Mutations in a nanobody designed against a GIY-YIG domain-containing protein

The starting design was a nanobody modelled against a GIY-YIG domain-containing protein, which it met with CDR2, CDR3 and one face of its framework. Structures and outcomes alike were computed, not measured: each effect came from comparing predicted interfaces.

Target sequence: MKERFFYVYILTNQWNTVLYIGVTGNLIKRIFEHKNKVVEGFSNKYKLNKLIYFETFTTFEEAVKREKQLKNWHREWKLNLIKTMNPEFKDLYSEII

Starting design: DVQLVESGGGLVQPGGSLRLSCAASGFTFSSYAMGWFRQAPGKEREFIGTIYKSGRIPWYAVSEKGRFTISRDNSKNTLYLQMNSLRPEDTAVYYCARIDIIEGLLIAEYWGQGTLVTVSS

Structure prediction before any mutation:
């Protein structure tokens, strides 16, 4: 049996000043795309390529629901959430490759 | 051969605690993310959470209410699930899984046989 995952993720810049929230069915590929600037838009414009947080789901619907919830949160609430698991705001990409 | 063997299941009273272990062999344990799942009778398999290579940063399903803690000891090739404040709804077979990168995707590919946890008065 095989189980596939879906993710809500948060990116930031090197100064930890701007947060970007996204959803994907392929976290490794999506973060690679952000880091190599092949994803156009807001994240590329502000150099948002450091993966500082993610949550794992087994259905896309749950991930999208969570993404919408997090996008409605106050910035301070998002920062507090990130700090519960990654207080140093380290790039987590090496953990998943 | 990859082997994952869960242990620590059993009968426990509501409000009790159990620590499950998953002994890994046949691969370099520290090089893989690992996950815990459970399946209650008559229900679909439910994701509990994952823990990545270093063991520093566990990730849980959003539905978890903070009663469970995932950890790993890479020197002992063992994955753990600490379960506290157990309720009858937690009755299930608990499985550990190795998470592989297959065609660029993280996939729970290899599974243990499971260990039964029964929460009942």
């Amino acid at each position: 049996m095989k189980e596939r995952f879906f993710y809500v993720y948060i990116l930031t810049n090197q100064w930890n000043t701007v947060l970007y929230i996204g959803v994907t069915g392929n976290l490794i590929k999506r973060i690679f795309e952000h880091k190599n600037k092949v994803v156009e838009g807001f994240s590329n414009k502000y150099k948002l390529n450091k993966l500082i947080y993610f949550e794992t789901f087994t259905t896309f619907e749950e991930a999208v629901k969570r993404e919408k919830q997090l996008k409605n949160w106050h910035r301070e609430w998002k920062l507090n959430l990130i700090k519960t698991m990654n207080p140093e705001f380290k790039d987590l990409y090496s953990e998943i490759i | 051969d990859v082997q994952l063997v869960e242990s620590g299941g059993g009968l426990v009273q509501p409000g009790g605690s159990l620590r499950l272990s998953c002994a890994a062999s046949g691969f370099t344990f520290s090089s893989y993310a690992m996950g815990w799942f459970r399946q209650a009778p008559g229900k679909e398999r439910e994701f509990i959470g994952t823990i990545y290579k270093s063991g520093r940063i566990p990730w849980y399903a959003v539905s978890e209410k903070g009663r469970f803690t995932i950890s790993r000891d890479n020197s002992k090739n063992t994955l753990y699930l600490q379960m506290n404040s157990l309720r009858p709804e937690d009755t299930a077979v608990y499985y550990c899984a190795r998470i592989d990168i297959i065609e660029g995707l993280l996939i729970a590919e290899y599974w243990g046989q499971g260990t039964l946890v029964t929460v009942s008065s």

Numbering runs sequentially along each chain, with no antibody scheme. Binder framework residues F37, R45 and W111 gathered around target M1, E3 and F5 in the N-terminal loop, while binder F47 and V62 reached target T56 to T58. CDR3 followed the same N-terminal loop and extended to target N26, I28 and I97. CDR2 covered the target's strand residue F54, helical M85 and C-terminal residues E95 to I97. Each design was made from the best one so far, called the template, and compared with it.

1. After S54R, predicted binding of the target improved. In CDR2, serine had hydrogen-bonded to target E95 through both backbone and side chain, whereas arginine only grazed target S94 and E95. The contacts did not explain the gain, though a positive charge near the glutamate may have helped. This design became the template.

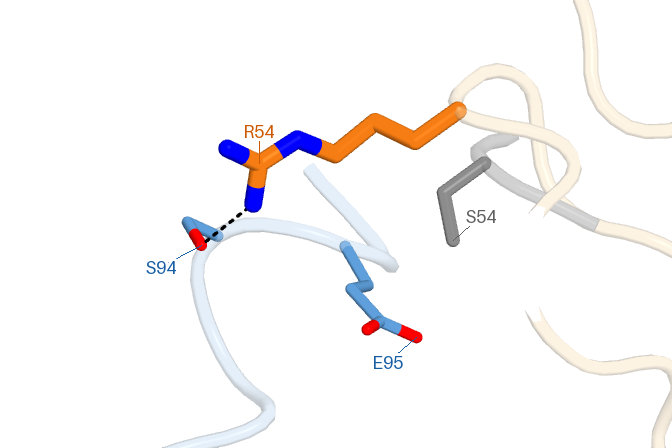
S54R is shown with the old side chain in gray, the new one in orange, and target S94 and E95 in blue. In every panel, a dashed line is a polar contact in that particular model; the text follows the consensus of the predictions, so the two can differ.

2. With R56N/I101L, modelled binding to the target was essentially unchanged. In CDR2, R56 had sat near the like charge of target K90, and asparagine made no lasting contact. In CDR3, leucine kept isoleucine's contact with target I28 but lost that with target I97. Relief of repulsion may have offset poorer packing, or both mutations may have mattered little. Neither was kept.

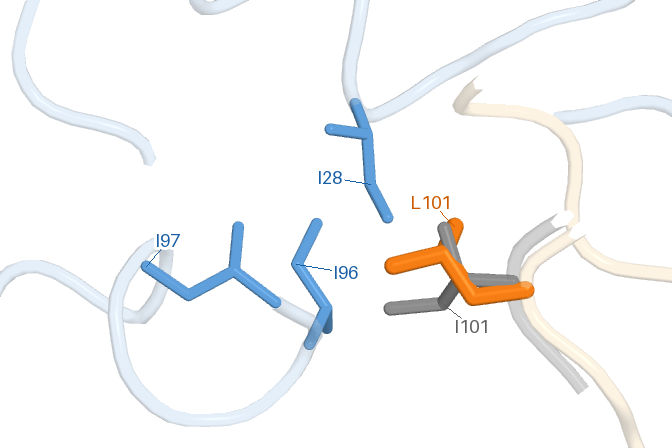
I101L is shown with target I28, I96 and I97.

3. The sequence containing P58T was predicted to bind the target more loosely. Both residues at this CDR2 position only brushed target M85, but their neighbours' contacts shifted. Binder W59 left target Y53, F54 and L92 for target E55, while binder I57 picked up target L92 and E95. Proline restricts the backbone, so it may have held the loop in a shape that seated the tryptophan. The template kept P58.

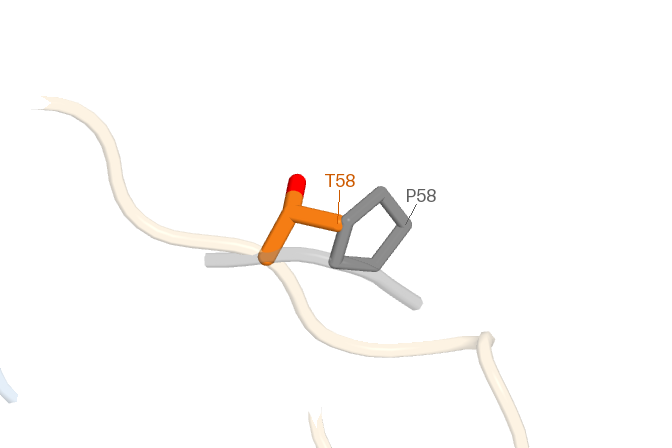
P58T is shown with no target residue close enough to be drawn.

4. Swapping in A108H left the nanobody a far weaker binder in the prediction. This CDR3 alanine had rested against target E3 and F5, with a hydrogen bond between its backbone and that of target E3. The histidine variant could not be placed reliably, so its contacts were unknown. A ring probably did not fit where the two backbones ran so close. A108 stayed.

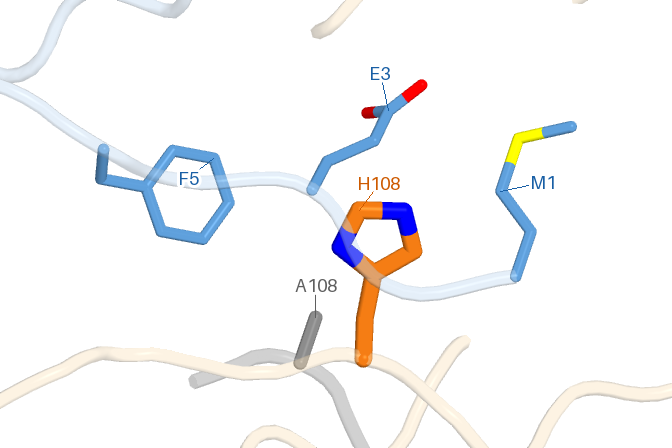
A108H is shown with target M1, E3 and F5.

5. Computed affinity following L105D turned out higher. Leucine in CDR3 had lain against target N26, and aspartate kept that contact while adding a salt bridge to target R4. A carboxylate plausibly suited this polar, positively charged spot better than a hydrocarbon did. L105D joined S54R in the template.

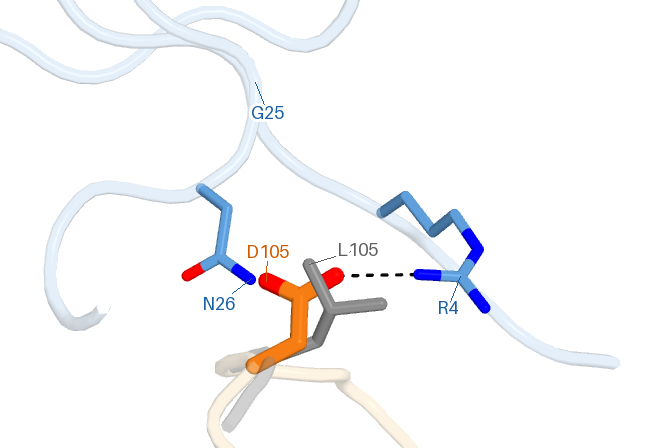
L105D is shown with target R4, G25 and N26.

6. After I101R, predicted binding of the target deteriorated. The CDR3 isoleucine had touched target I28 and I97, while arginine reached only I28. Binder I57 also lost target M85, and binder W59 lost target Y53. Leucine had given up target I97 in design 2 with no net cost, albeit alongside another mutation, so the likelier problem was a long, charged side chain in a hydrophobic patch. The mutation was dropped.

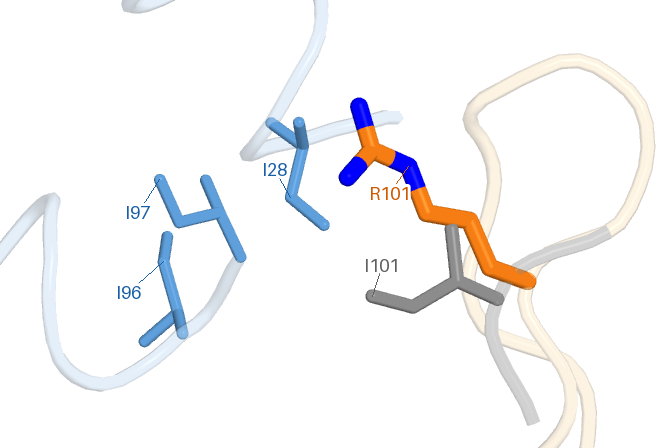
I101R is shown with target I28, I96 and I97.

7. With R54N/W59I, modelled binding to the target improved. In CDR2, asparagine replaced arginine's glancing contacts with a hydrogen bond to target E95. Isoleucine kept tryptophan's contacts with target F54 and M85 but gave up target Y53 and L92. Elsewhere, binder R56 gained a salt bridge to target E95, binder I57 settled against the same glutamate, and binder F47 met target T58. Smaller side chains may have let the loop seat better, but neither mutation could be credited alone. Both entered the template, alongside L105D.

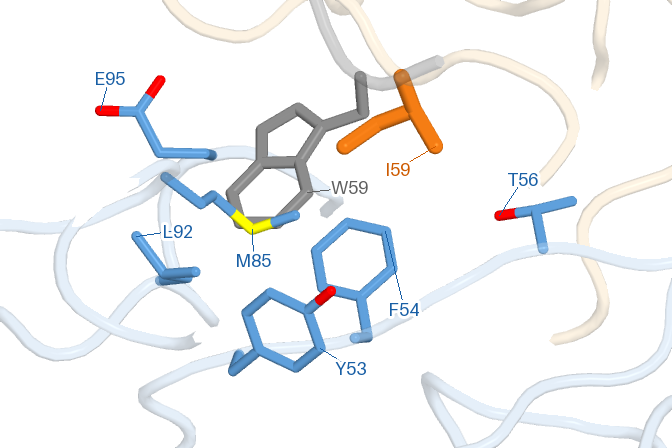
W59I is shown with target Y53, F54, T56, M85, L92 and E95.

8. The sequence containing Y52M bound the target more loosely in the prediction. The CDR2 tyrosine had spanned target F54, E95 and I96, and methionine no longer reached I96. Target E95 also lost its hydrogen bond from binder N54 and its contact with binder I57. The broad, rigid ring probably both filled this surface and supported its neighbours, which a flexible chain would do less well. Y52 was retained.

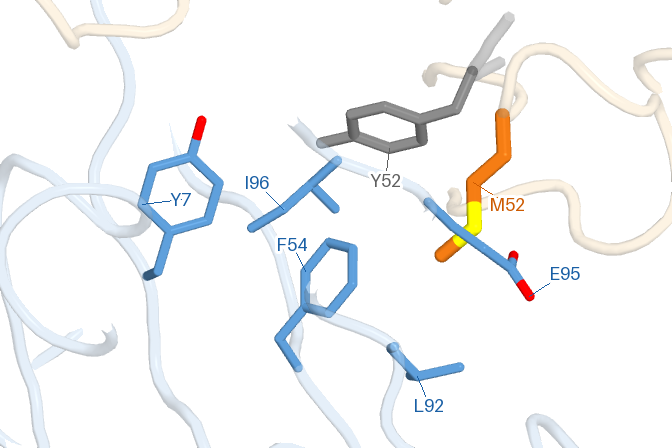
Y52M is shown with target Y7, F54, L92, E95 and I96.

9. Swapping in K53V/I101V was predicted to leave the nanobody a weaker binder. In CDR2, lysine had hydrogen-bonded to the backbone of target I97, whereas valine only skimmed target E95. In CDR3, the shorter V101 kept target I28 but lost target I97. Releasing the target's last residue from both loops at once may have caused the decline, though the share of each mutation was unknown. Neither was carried forward.

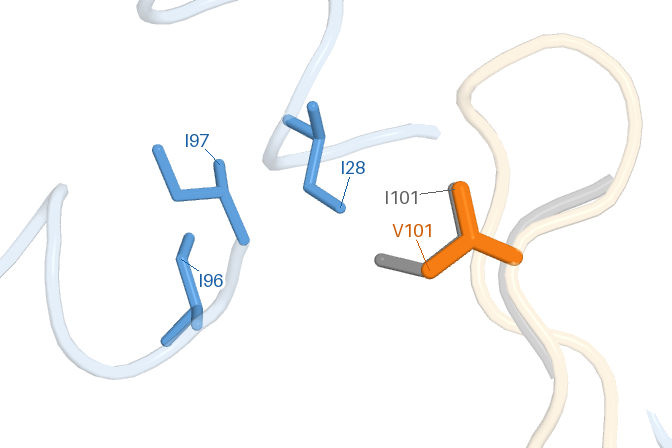
I101V is shown with target I28, I96 and I97.

10. Computed affinity following Y52T/K53M turned out far lower. Where tyrosine had covered target F54, E95 and I96, threonine made only faint contact with E95. Methionine, lacking lysine's amino group, lost the hydrogen bond to the backbone of target I97 and found no stable partner. Binder N54 also lost its bond to target E95, and binder I59 left target M85. Together the mutations appeared to loosen much of CDR2, and the template stayed as it was.

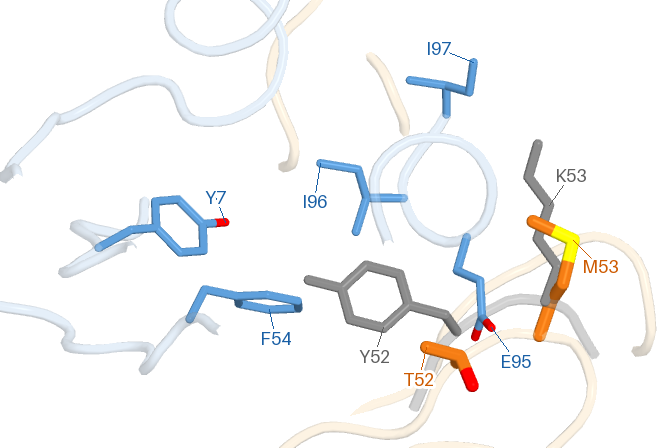
Y52T/K53M is shown with target Y7, F54, E95, I96 and I97.

11. After D105P, predicted binding of the target deteriorated sharply. Aspartate had supplied the salt bridge to target R4 and contact with target N26, and the proline variant gave no trustworthy placement to compare. Lost charge alone seemed an insufficient reason, since uncharged leucine had been accommodated here. Proline lacks a backbone NH and limits backbone angles, so it may have distorted CDR3. D105 stayed.

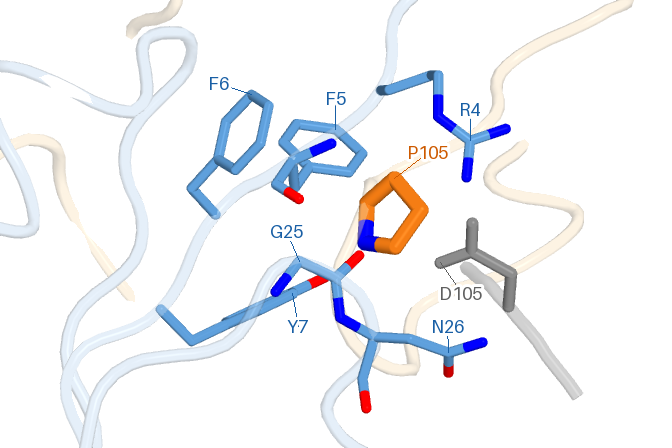
D105P is laid onto the earlier design's pose, with target R4, F5, F6, Y7, G25 and N26.

12. With I57L/D105R, modelled binding to the target was about the same. In CDR2, leucine kept isoleucine's contact with target E95 and added target F54 and M85. In CDR3, arginine replaced the salt bridge with a like charge near target R4, but stayed against target N26 and hydrogen-bonded to the backbone of target G25. These new contacts may have compensated for the charge reversal, so an acid at binder position 105 did not appear indispensable. Neither mutation was adopted.

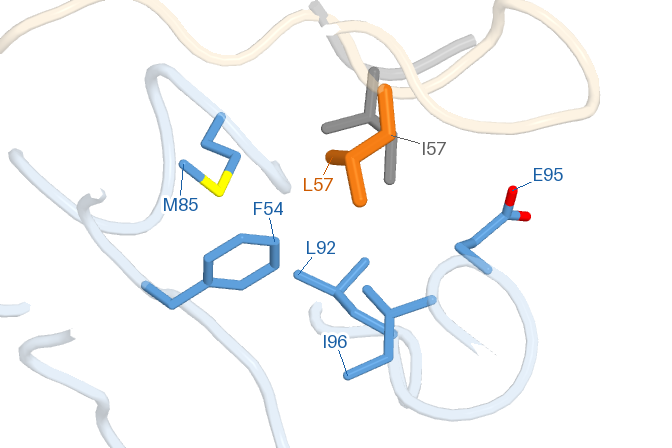
I57L is shown with target F54, M85, L92, E95 and I96.

13. The sequence containing I107N/E109Y was predicted to bind the target far more loosely. Both CDR3 positions still touched target K2, but the salt bridge from binder E109 was gone. Asparagine also offered less nonpolar surface than isoleucine to the lysine's hydrocarbon stem. Either change, or their combination, could have been responsible. Both were discarded.

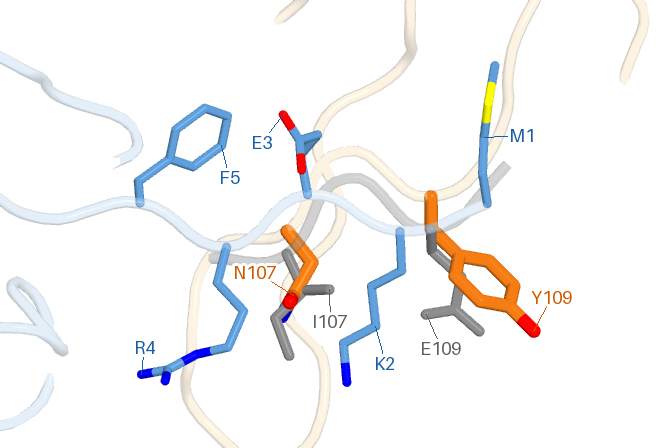
I107N/E109Y is shown with target M1, K2, E3, R4 and F5.

14. Swapping in I99F left the nanobody a much weaker binder in the prediction. Like isoleucine, phenylalanine at this CDR3 position met target F5. However, binder A108 lost both its backbone hydrogen bond and its packing with target E3, and binder V62 left target E55. A new hydrogen bond from binder D105 to target N26 did not make up the difference. The larger ring probably pushed CDR3 away from the target's N-terminal loop. The template kept I99.

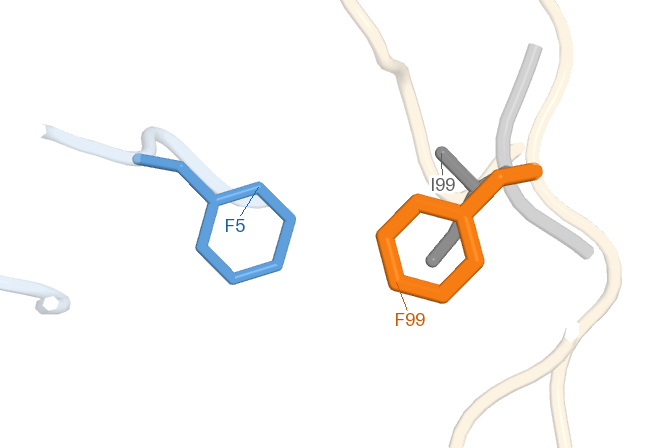
I99F is shown with target F5.

15. Computed affinity following L106H turned out roughly unchanged. Histidine in CDR3 preserved leucine's contact with target I28, reached target I96 and hydrogen-bonded to that residue's backbone. The cost of removing a polar ring from water may have cancelled the benefit of these additions. The mutation was not kept.

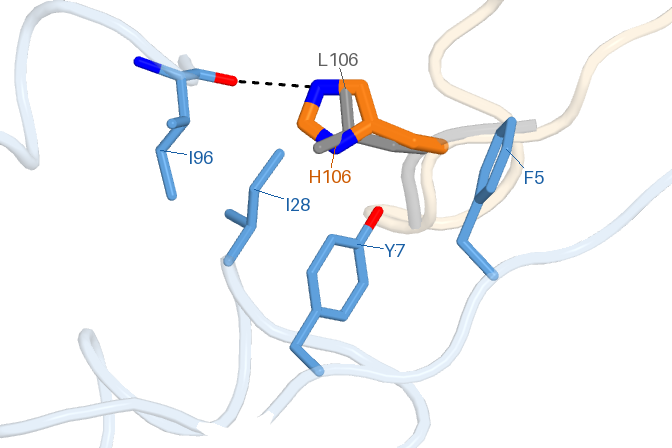
L106H is shown with target F5, Y7, I28 and I96.

16. After E109D, predicted binding of the target remained comparable. The shorter CDR3 acid lost the salt bridge to target K2 and only brushed target M1 and K2, while binder R45 lost contact with target M1. The bridge therefore seemed dispensable, at least with a negative charge still nearby, and its loss alone was unlikely to explain design 13. The template kept E109.

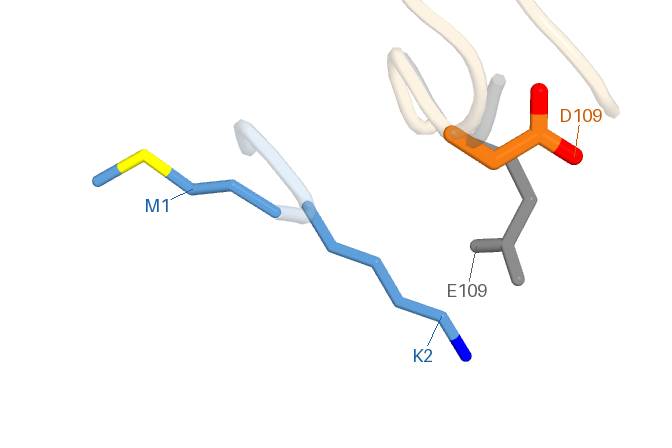
E109D is shown with target M1 and K2.

The best design overall was design 7, which differed from the start by S54N/W59I/L105D. It was predicted to bind far better than the starting design, and its interface was modelled with confidence.

Final design: DVQLVESGGGLVQPGGSLRLSCAASGFTFSSYAMGWFRQAPGKEREFIGTIYKNGRIPIYAVSEKGRFTISRDNSKNTLYLQMNSLRPEDTAVYYCARIDIIEGDLIAEYWGQGTLVTVSS

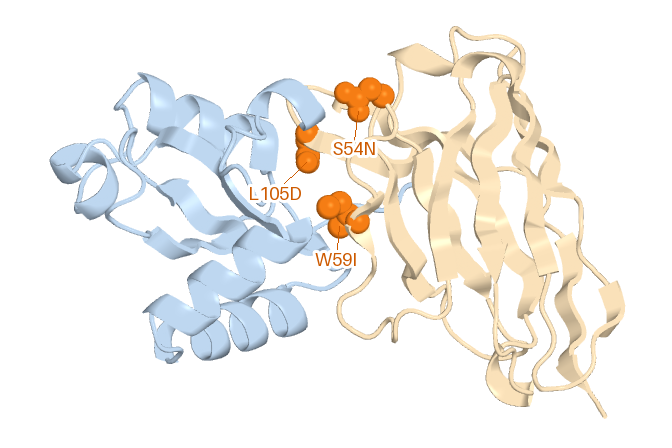
The whole final complex is shown with the target in pale blue, the binder in pale orange, and side chains that differ from the start as orange spheres.

The predictions favored a binder that fitted closely along the target's N-terminal loop. That meant a small residue at binder position 108, bonded backbone to backbone with target E3, and isoleucine rather than a larger ring at binder position 99, against target F5. Binder F37, F47 and W111 lined this region but were never varied. Beside target K2, the favored binder pairing was hydrophobic I107 with either acid at 109. Near target R4, aspartate at binder position 105 was preferred to leucine, although arginine was tolerated together with I57L.

At the target's C-terminal end, the predictions favored the binder's aromatic Y52 across target F54, E95 and I96, its K53 reaching the backbone of target I97, and isoleucine or perhaps leucine at its position 101, against target I28. The binder's polar N54 and aliphatic I59 were favored as a pair, with P58 retained in the loop. The binder changes to avoid were added bulk at 99 or 108, proline at 105, arginine at 101, loss of the ring at 52 or 58, and the pairs K53V/I101V, Y52T/K53M and I107N/E109Y. Added contacts alone did not reliably raise predicted affinity, and preserving the fit of both loops appeared to matter more.